Changing a minibinder against a Solibacillus peptidylprolyl isomerase

The target is a peptidylprolyl isomerase from an unclassified Solibacillus: MRRILFLGLLTLFLLTGCNSSTLSFSEIENVPKNVQSTINTDNTLQLIYKDENSYYVVFHSSGIVTGNVVFTDRTLTIQFEVQDEDKHPLKQHVYILERDPVQEMIAVTVNGKSTHFDNFTTGL

The starting design is a 63-residue minibinder: SEEEEKKLEKIKKFLKKEQEKMNKNFNFKPKGGDYAYLNLDDFIEFIKKIKEKREKKLEKLLQ

This is the structural model for those sequences.
């Protein structure tokens, strides 16, 4: 009885776990004051530690920005698509990235071009 | 209040200096120098080491 219940619970967990993703990437408008104080407009792409599975990502652009994230091959790739670059005032975009620990690596592209973080904030 | 005020100012200055160091972030370098693919486990480990150092320094200031 206990072995059958345990195996049954484990099987159900595996099925639901396979369909569950904690990955999310959402732009926020209300930036906490302690986060805002770490942001510098001279930095194009900043990673801010919130906790092990949650980060702020800051992107500055003078275009219209659409952000997306995909997970392949242990890598989270943040994909920024920028239209009308240099035709708008420089704007701060702040995102919250939530990840699963198996998602070990992060990379960023801007219009398909590999772009690296130029600032890291390691505490708030 | 006189000694407590000096102690508080010392802690405040320490915290400000540590925050400025983290904001500039010249101390974190991805293993192998590959900035295009950042390993988050390495970043977390670096942060844990920084927090441990800060905690020890703060404990000394509070003594």
């Amino acid at each position: 009885m206990r072995r059958i219940l345990f195996l049954g619970l484990l099987t159900l967990f595996l099925l639901t776990g396979c369909n569950s993703s904690t990955l999310s990437f959402s732009e926020i408008e209300n930036v906490p004051k302690n986060v805002q104080s770490t942001i510098n407009t001279d930095n194009t792409l900043q990673l801010i530690y919130k906790d092990e599975n949650s980060y702020y990502v800051v992107f500055h652009s003078s275009g219209i920005v659409t952000g997306n994230v995909v997970f392949t091959d242990r890598t989270l790739t943040i994909q920024f698509e920028v239209q009308d670059e240099d035709k708008h005032p420089l704007k701060q975009h702040v995102y919250i990235l939530e990840r699963d620990p198996v998602q070990e690596m992060i990379a960023v592209t801007v219009n398909g071009k590999s772009t690296h973080f130029d600032n890291f904030t390691t505490g708030l | 209040s006189e000694e407590e005020e000096k102690k508080l100012e010392k802690i405040k200055k320490f915290l400000k200096k540590e925050q400025e160091k983290m904001n500039k972030n010249f101390n974190f370098k991805p293993k192998g120098g590959d900035y295009a693919y950042l390993n988050l486990d390495d970043f977390i480990e670096f942060i844990k080491k920084i927090k441990e150092k800060r905690e020890k320094k703060l404990e000394k200031l509070l003594q």

All structures and outcomes here are computed predictions, and none comes from a binding experiment.

What does N25L/L40Y/K48H do to the starting design, whose Asn25 grazes target Phe120, Leu40 rests against target Tyr55, Arg99 and Ile106, and Lys48 pairs with target Glu52? The mutant is a far poorer predicted binder, with no reliable placement on the target. Tyrosine may be too bulky for the leucine's site, though no change is tested separately. The start remains the reference, the best design so far, which is replaced only when a mutant beats it.

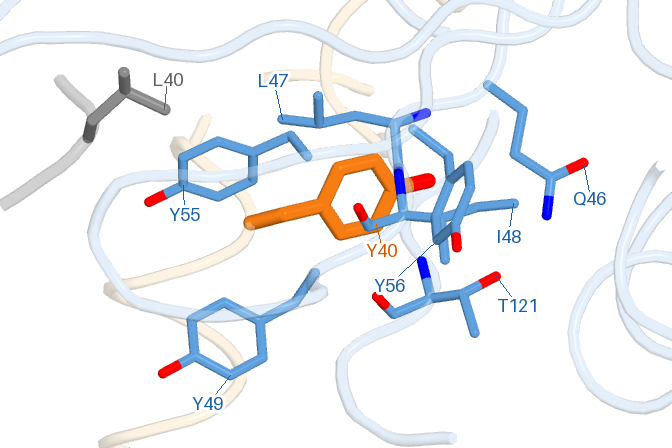
L40Y is overlaid on the reference pose near target Leu47, Tyr49 and Tyr55, with the old side chain gray, the new one orange and target residues blue. Dashes in these pictures mark polar contacts in a single prediction; a bond that most other predictions lack is treated as absent in the text.

How does K24L fare, replacing a first-helix lysine that only brushes target Asn119? Predicted affinity stays about the same. The leucine just skims target Thr121 and Thr122, so the position is probably peripheral.

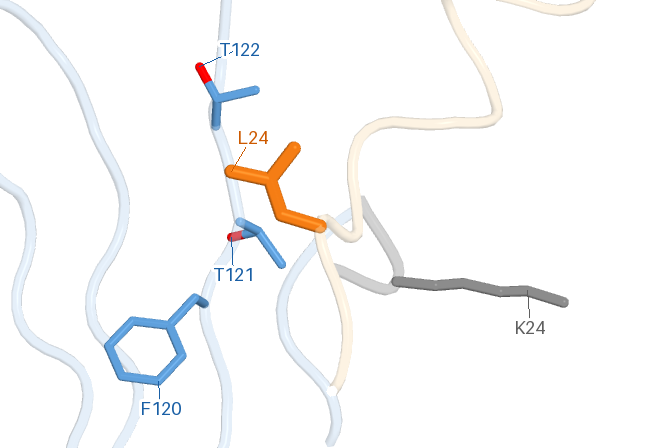
K24L is overlaid on the mutant's pose near target Phe120, Thr121 and Thr122.

In the second helix, Lys48 forms a salt bridge with target Glu52, so what follows from K48N? The modelled interaction hardly shifts. Asparagine finds no lasting partner, suggesting that the bridge contributes little.

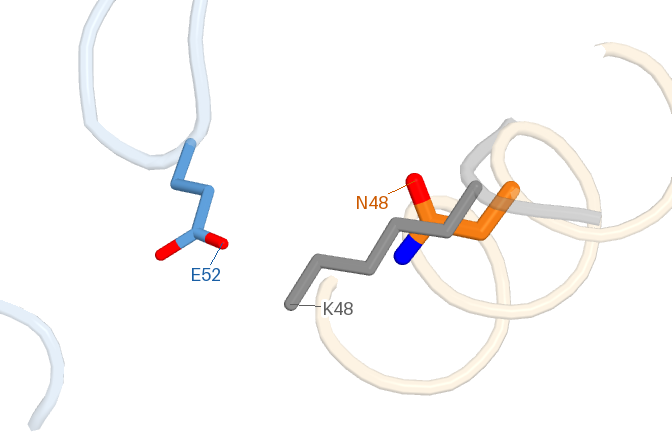
K48N is shown beside target Glu52.

What about I50D, which puts a charge where the second helix meets target Thr122? This is about as good a predicted binder as the reference. Aspartate gives up the contact, which seems dispensable.

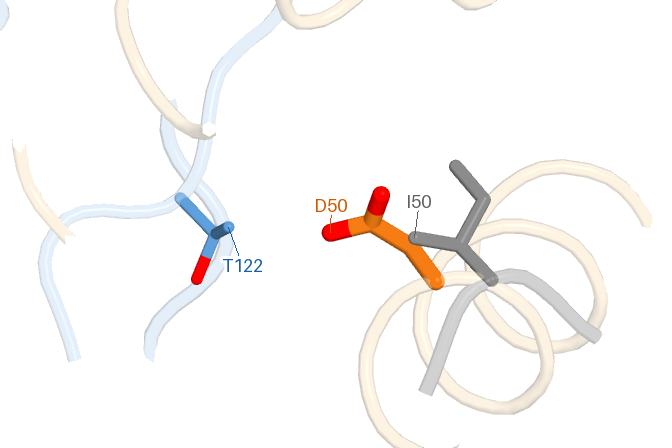
I50D is shown beside target Thr122.

The binder's loop lays Tyr37 against target Thr75 and Ala107. Does removing its hydroxyl with Y37F matter? Predicted affinity is little changed. Phenylalanine keeps both neighbours and adds target Met105, so the ring alone appears sufficient.

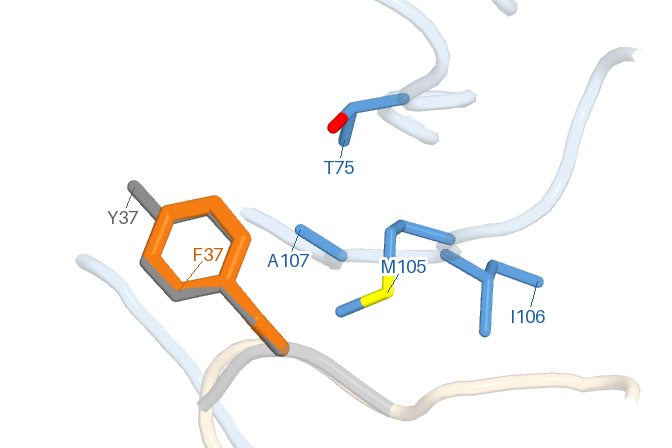
Y37F appears with target Thr75, Met105 and Ala107.

What happens with I44S, where a second-helix isoleucine leans on target Glu52? The modelled interaction gets stronger, and this mutant becomes the reference. Serine hydrogen-bonds to target Tyr55 and the backbone of target Glu52, so a small hydroxyl probably suits this polar spot better than a hydrocarbon. Binder Tyr35 also gains a backbone hydrogen bond with target Phe117.

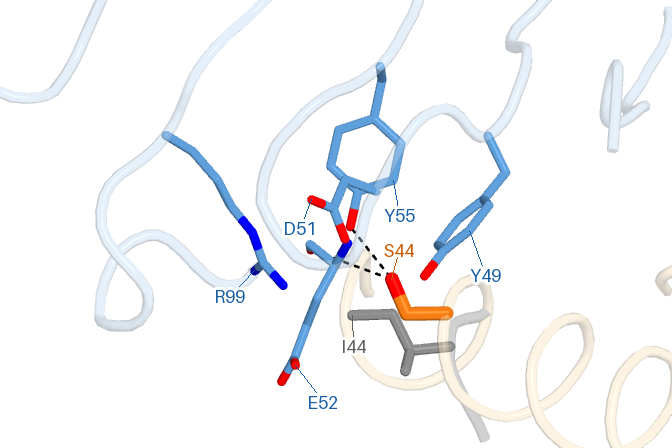
I44S appears with target Tyr49, Glu52 and Tyr55.

One turn along, Ile47 touches target Tyr49 and Thr122, so how does I47A compare? It is a similar predicted binder. Alanine reaches both residues, which may explain why the extra carbons matter little.

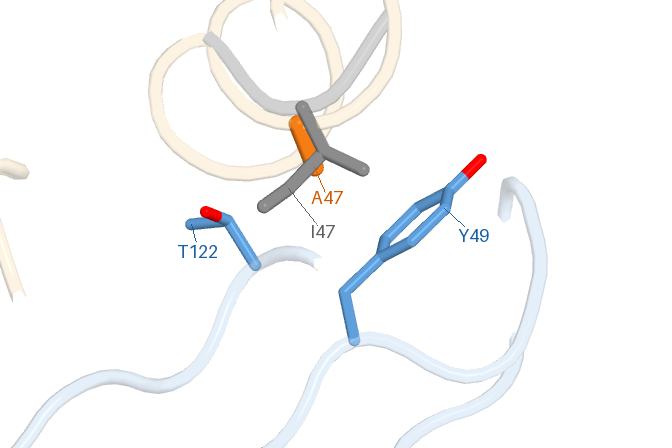
I47A is drawn with target Tyr49 and Thr122.

Loop residue Leu38 pairs its backbone with target Ile106 and nestles among target Ile106, Phe117 and Phe120. What does L38F bring? Predicted affinity holds roughly level. The ring keeps those contacts and adds target Leu47, but binder Tyr37 loses a hydrogen bond to target Thr75, perhaps offsetting the gain.

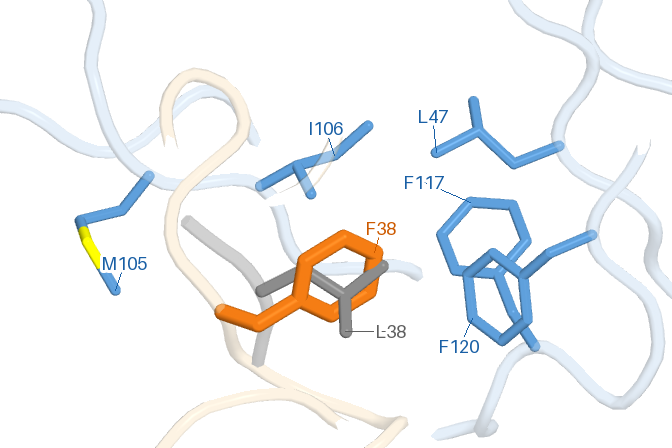
L38F is drawn among target Leu47, Ile106, Phe117 and Phe120.

Next door, Asn39 lies against target Met105, so what is the effect of N39S? The modelled interaction is much as before. Serine makes the same contact, and either small polar residue seems to serve.

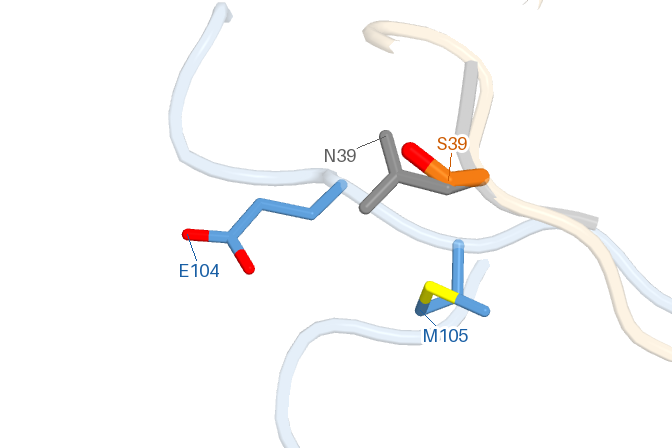
N39S is shown with target Glu104 and Met105.

How about L38I, which reshapes the leucine sitting against target Ile106, Phe117 and Phe120? Predicted affinity is higher, and L38I joins I44S in the reference. Isoleucine keeps the same partners, while the backbone of binder Leu40 gains a hydrogen bond to target Tyr55. Branching near the backbone favors an extended chain, which may steady the loop's pairing with the target.

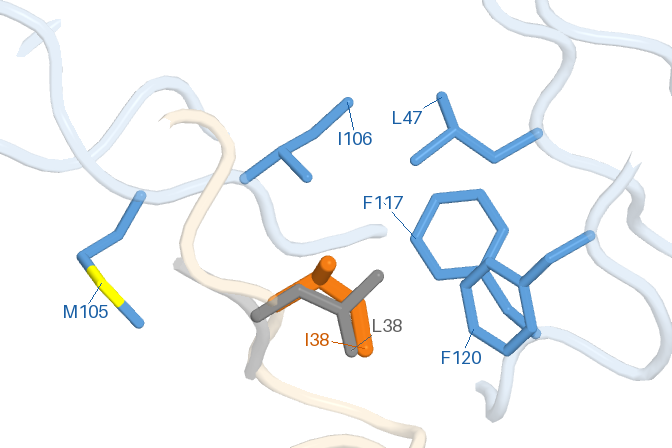
L38I is shown among target Ile106, Phe117 and Phe120.

Binder Phe26 touches target Phe120 and Thr121, Ile38 holds the site just described, and Phe43 in the second helix meets target Leu47, Ile48, Tyr49, Tyr55 and Phe120. What comes of F26M/I38A/F43M? The mutant is a poorer predicted binder. Met26 finds new partners, including target Thr122, but Ala38 retains only its backbone bond and target Phe120, and Met43 only target Leu47. Thinner hydrophobic packing is a plausible cause, though the blame cannot be divided.

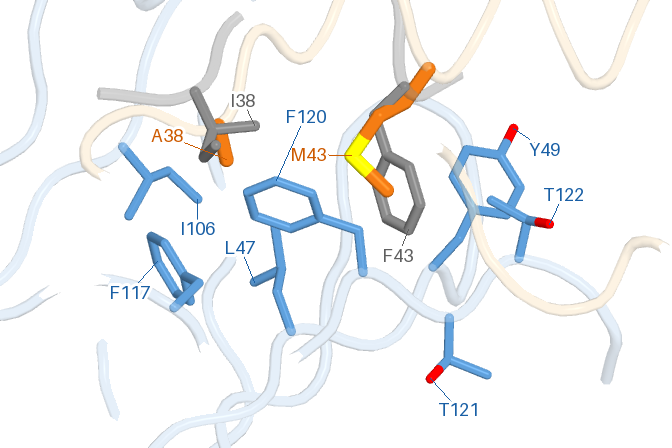
I38A/F43M appears with target Leu47, Tyr49, Ile106 and Phe120.

Farther down the second helix, Arg54 scarcely reaches target Leu124, so what does R54Y do? The modelled interaction gets weaker. Tyrosine makes no stable contact, and binder Phe26, Phe28 and Tyr35 lose contacts elsewhere. Nothing at position 54 itself explains the result.

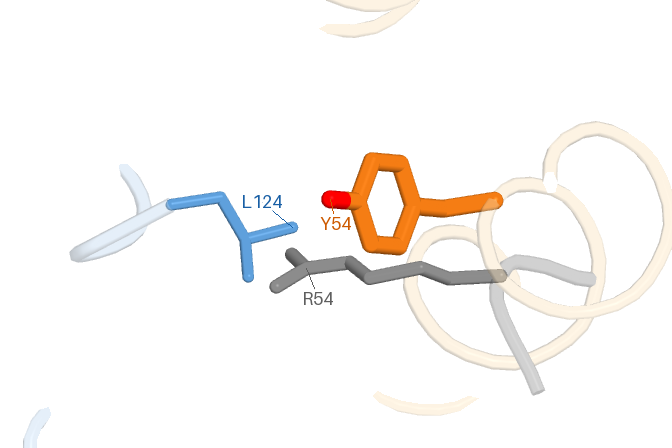
R54Y is drawn near target Leu124.

In the loop, Tyr35 touches target His116 and Phe120 and pairs its backbone with target Phe117, Ala36 touches target His116, and Tyr37 meets target Thr75 and Met105. How does Y35G/A36G/Y37A turn out? Predicted affinity is lower. Gly35 makes a backbone hydrogen bond to target Ser114, while the other two only graze the surface. Lost ring contacts and a floppier loop could both contribute.

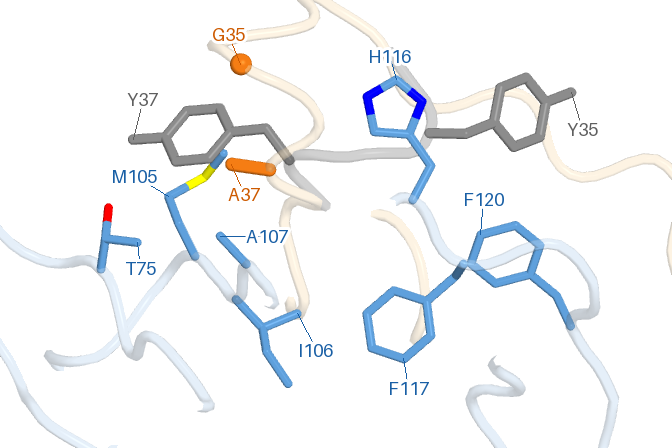
Y35G/Y37A is drawn with target Thr75, Met105, His116 and Phe120.

What of N23H/Y37W/F43W, given that Asn23 brushes target Ser37 and Thr38, Tyr37 hydrogen-bonds to target Thr75, and Phe43 occupies the patch around target Tyr49? The modelled interaction gets far weaker. His23 touches target Thr38, Trp37 loses the hydrogen bond, and Trp43 extends to target Thr121 and Thr122, while binder Tyr35 and Ile38 lose contacts with target Phe117. The larger rings may displace the loop, although no single change is isolated.

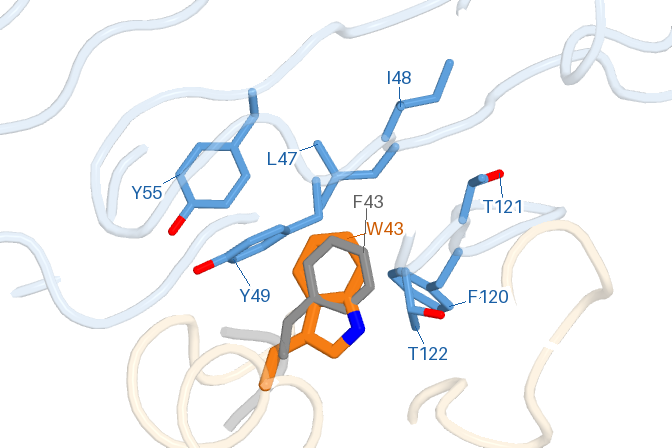
F43W appears among target Leu47, Tyr49, Tyr55 and Phe120.

Pro30, in the first helix, has no consistent target partner. Does P30Q make a difference? The mutant is a poorer predicted binder. Glutamine finds no partner either, and binder Tyr35 loses its hold on target His116, Phe117 and Phe120. In this reference, proline's rigidity may help position the nearby loop.

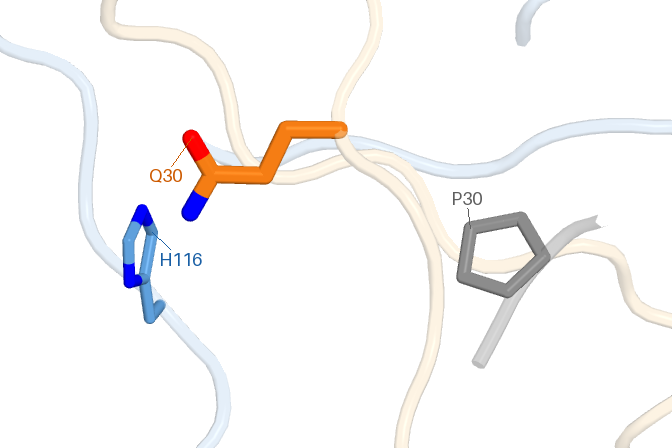
P30Q is overlaid on the mutant's pose near target His116.

What if F43D puts aspartate in place of the ring lying against target Leu47, Ile48, Tyr49, Tyr55 and Phe120? Predicted affinity is far lower, and the binder can no longer be placed with confidence. The likely cost is losing the ring while bringing a charge into a hydrophobic patch.

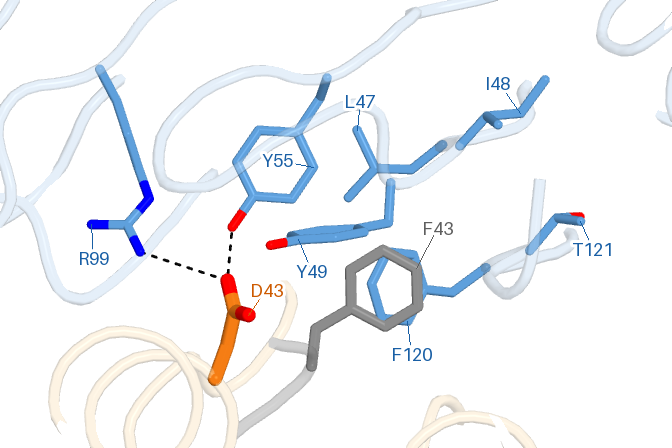
F43D is shown with target Leu47, Tyr49, Tyr55 and Phe120.

How does Y35G behave alone, removing the tyrosine that contacts target His116, Phe117 and Phe120? The modelled interaction gets weaker. Glycine merely skims target His116, and binder Ala36 loses that contact. This change is enough to hurt here, probably through lost packing or added flexibility.

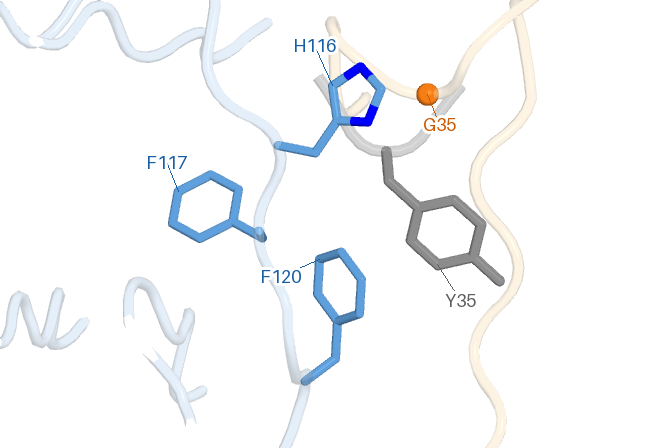
Y35G is shown with target His116, Phe117 and Phe120.

Binder Gln19, in the first helix, hydrogen-bonds to the backbone of target Thr122, Pro30 lacks a regular partner, and Asn39 touches target Met105. What does Q19I/P30Q/N39S give? It is a better predicted binder and becomes the reference. Ile19 only grazes target Phe120 and Thr121, and Ser39 keeps target Met105. Gln30 now lies against target His116 and Phe120 and hydrogen-bonds to the backbone of target Phe117, while binder Met22 and Asn23 gain contacts with target Phe120. Since P30Q alone hurts and N39S is neutral in an earlier reference, the changes may act together to reseat the first helix, and none can take sole credit.

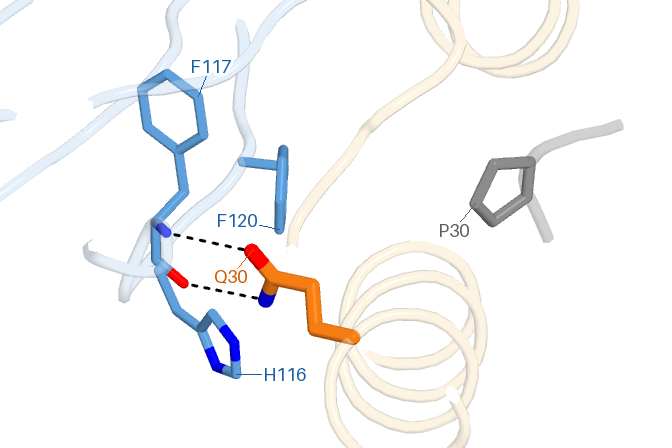
P30Q is overlaid on the mutant's pose near target His116, Phe117 and Phe120.

The best design overall carries Q19I/P30Q/L38I/N39S/I44S and is a far better predicted binder than the start, with a confidently modelled interface: SEEEEKKLEKIKKFLKKEIEKMNKNFNFKQKGGDYAYISLDDFSEFIKKIKEKREKKLEKLLQ

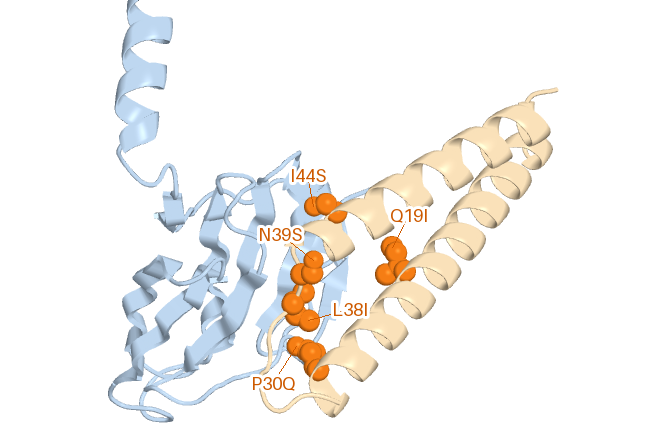
The whole complex has the target in pale blue and the binder in pale orange, with side chains that differ from the start as orange spheres.

Against this target, the predictions favor a hydrophobic centre made of binder positions 38, 40 and 43. Isoleucine does best of the residues tried at 38, where the backbone pairs with target Ile106. Leucine at 40 sits against target Tyr55 and Ile106, and phenylalanine at 43 covers the patch from target Leu47 to Phe120. Beside this centre, they favor a small hydrogen-bonding serine at 44, and glutamine at 30 only in the company of Ile19 and Ser39. Binder positions 24, 39, 47, 48 and 50 tolerate the single changes tried, as does 37 with a phenylalanine ring.

The predictions argue against aspartate at 43, tyrosine at 54 and glycine at 35, at least while Tyr35 contacts the target. Less certainly, because the evidence comes from combined changes, they also disfavor shrinking 38 and 43 or placing larger rings at 37, 40 and 43.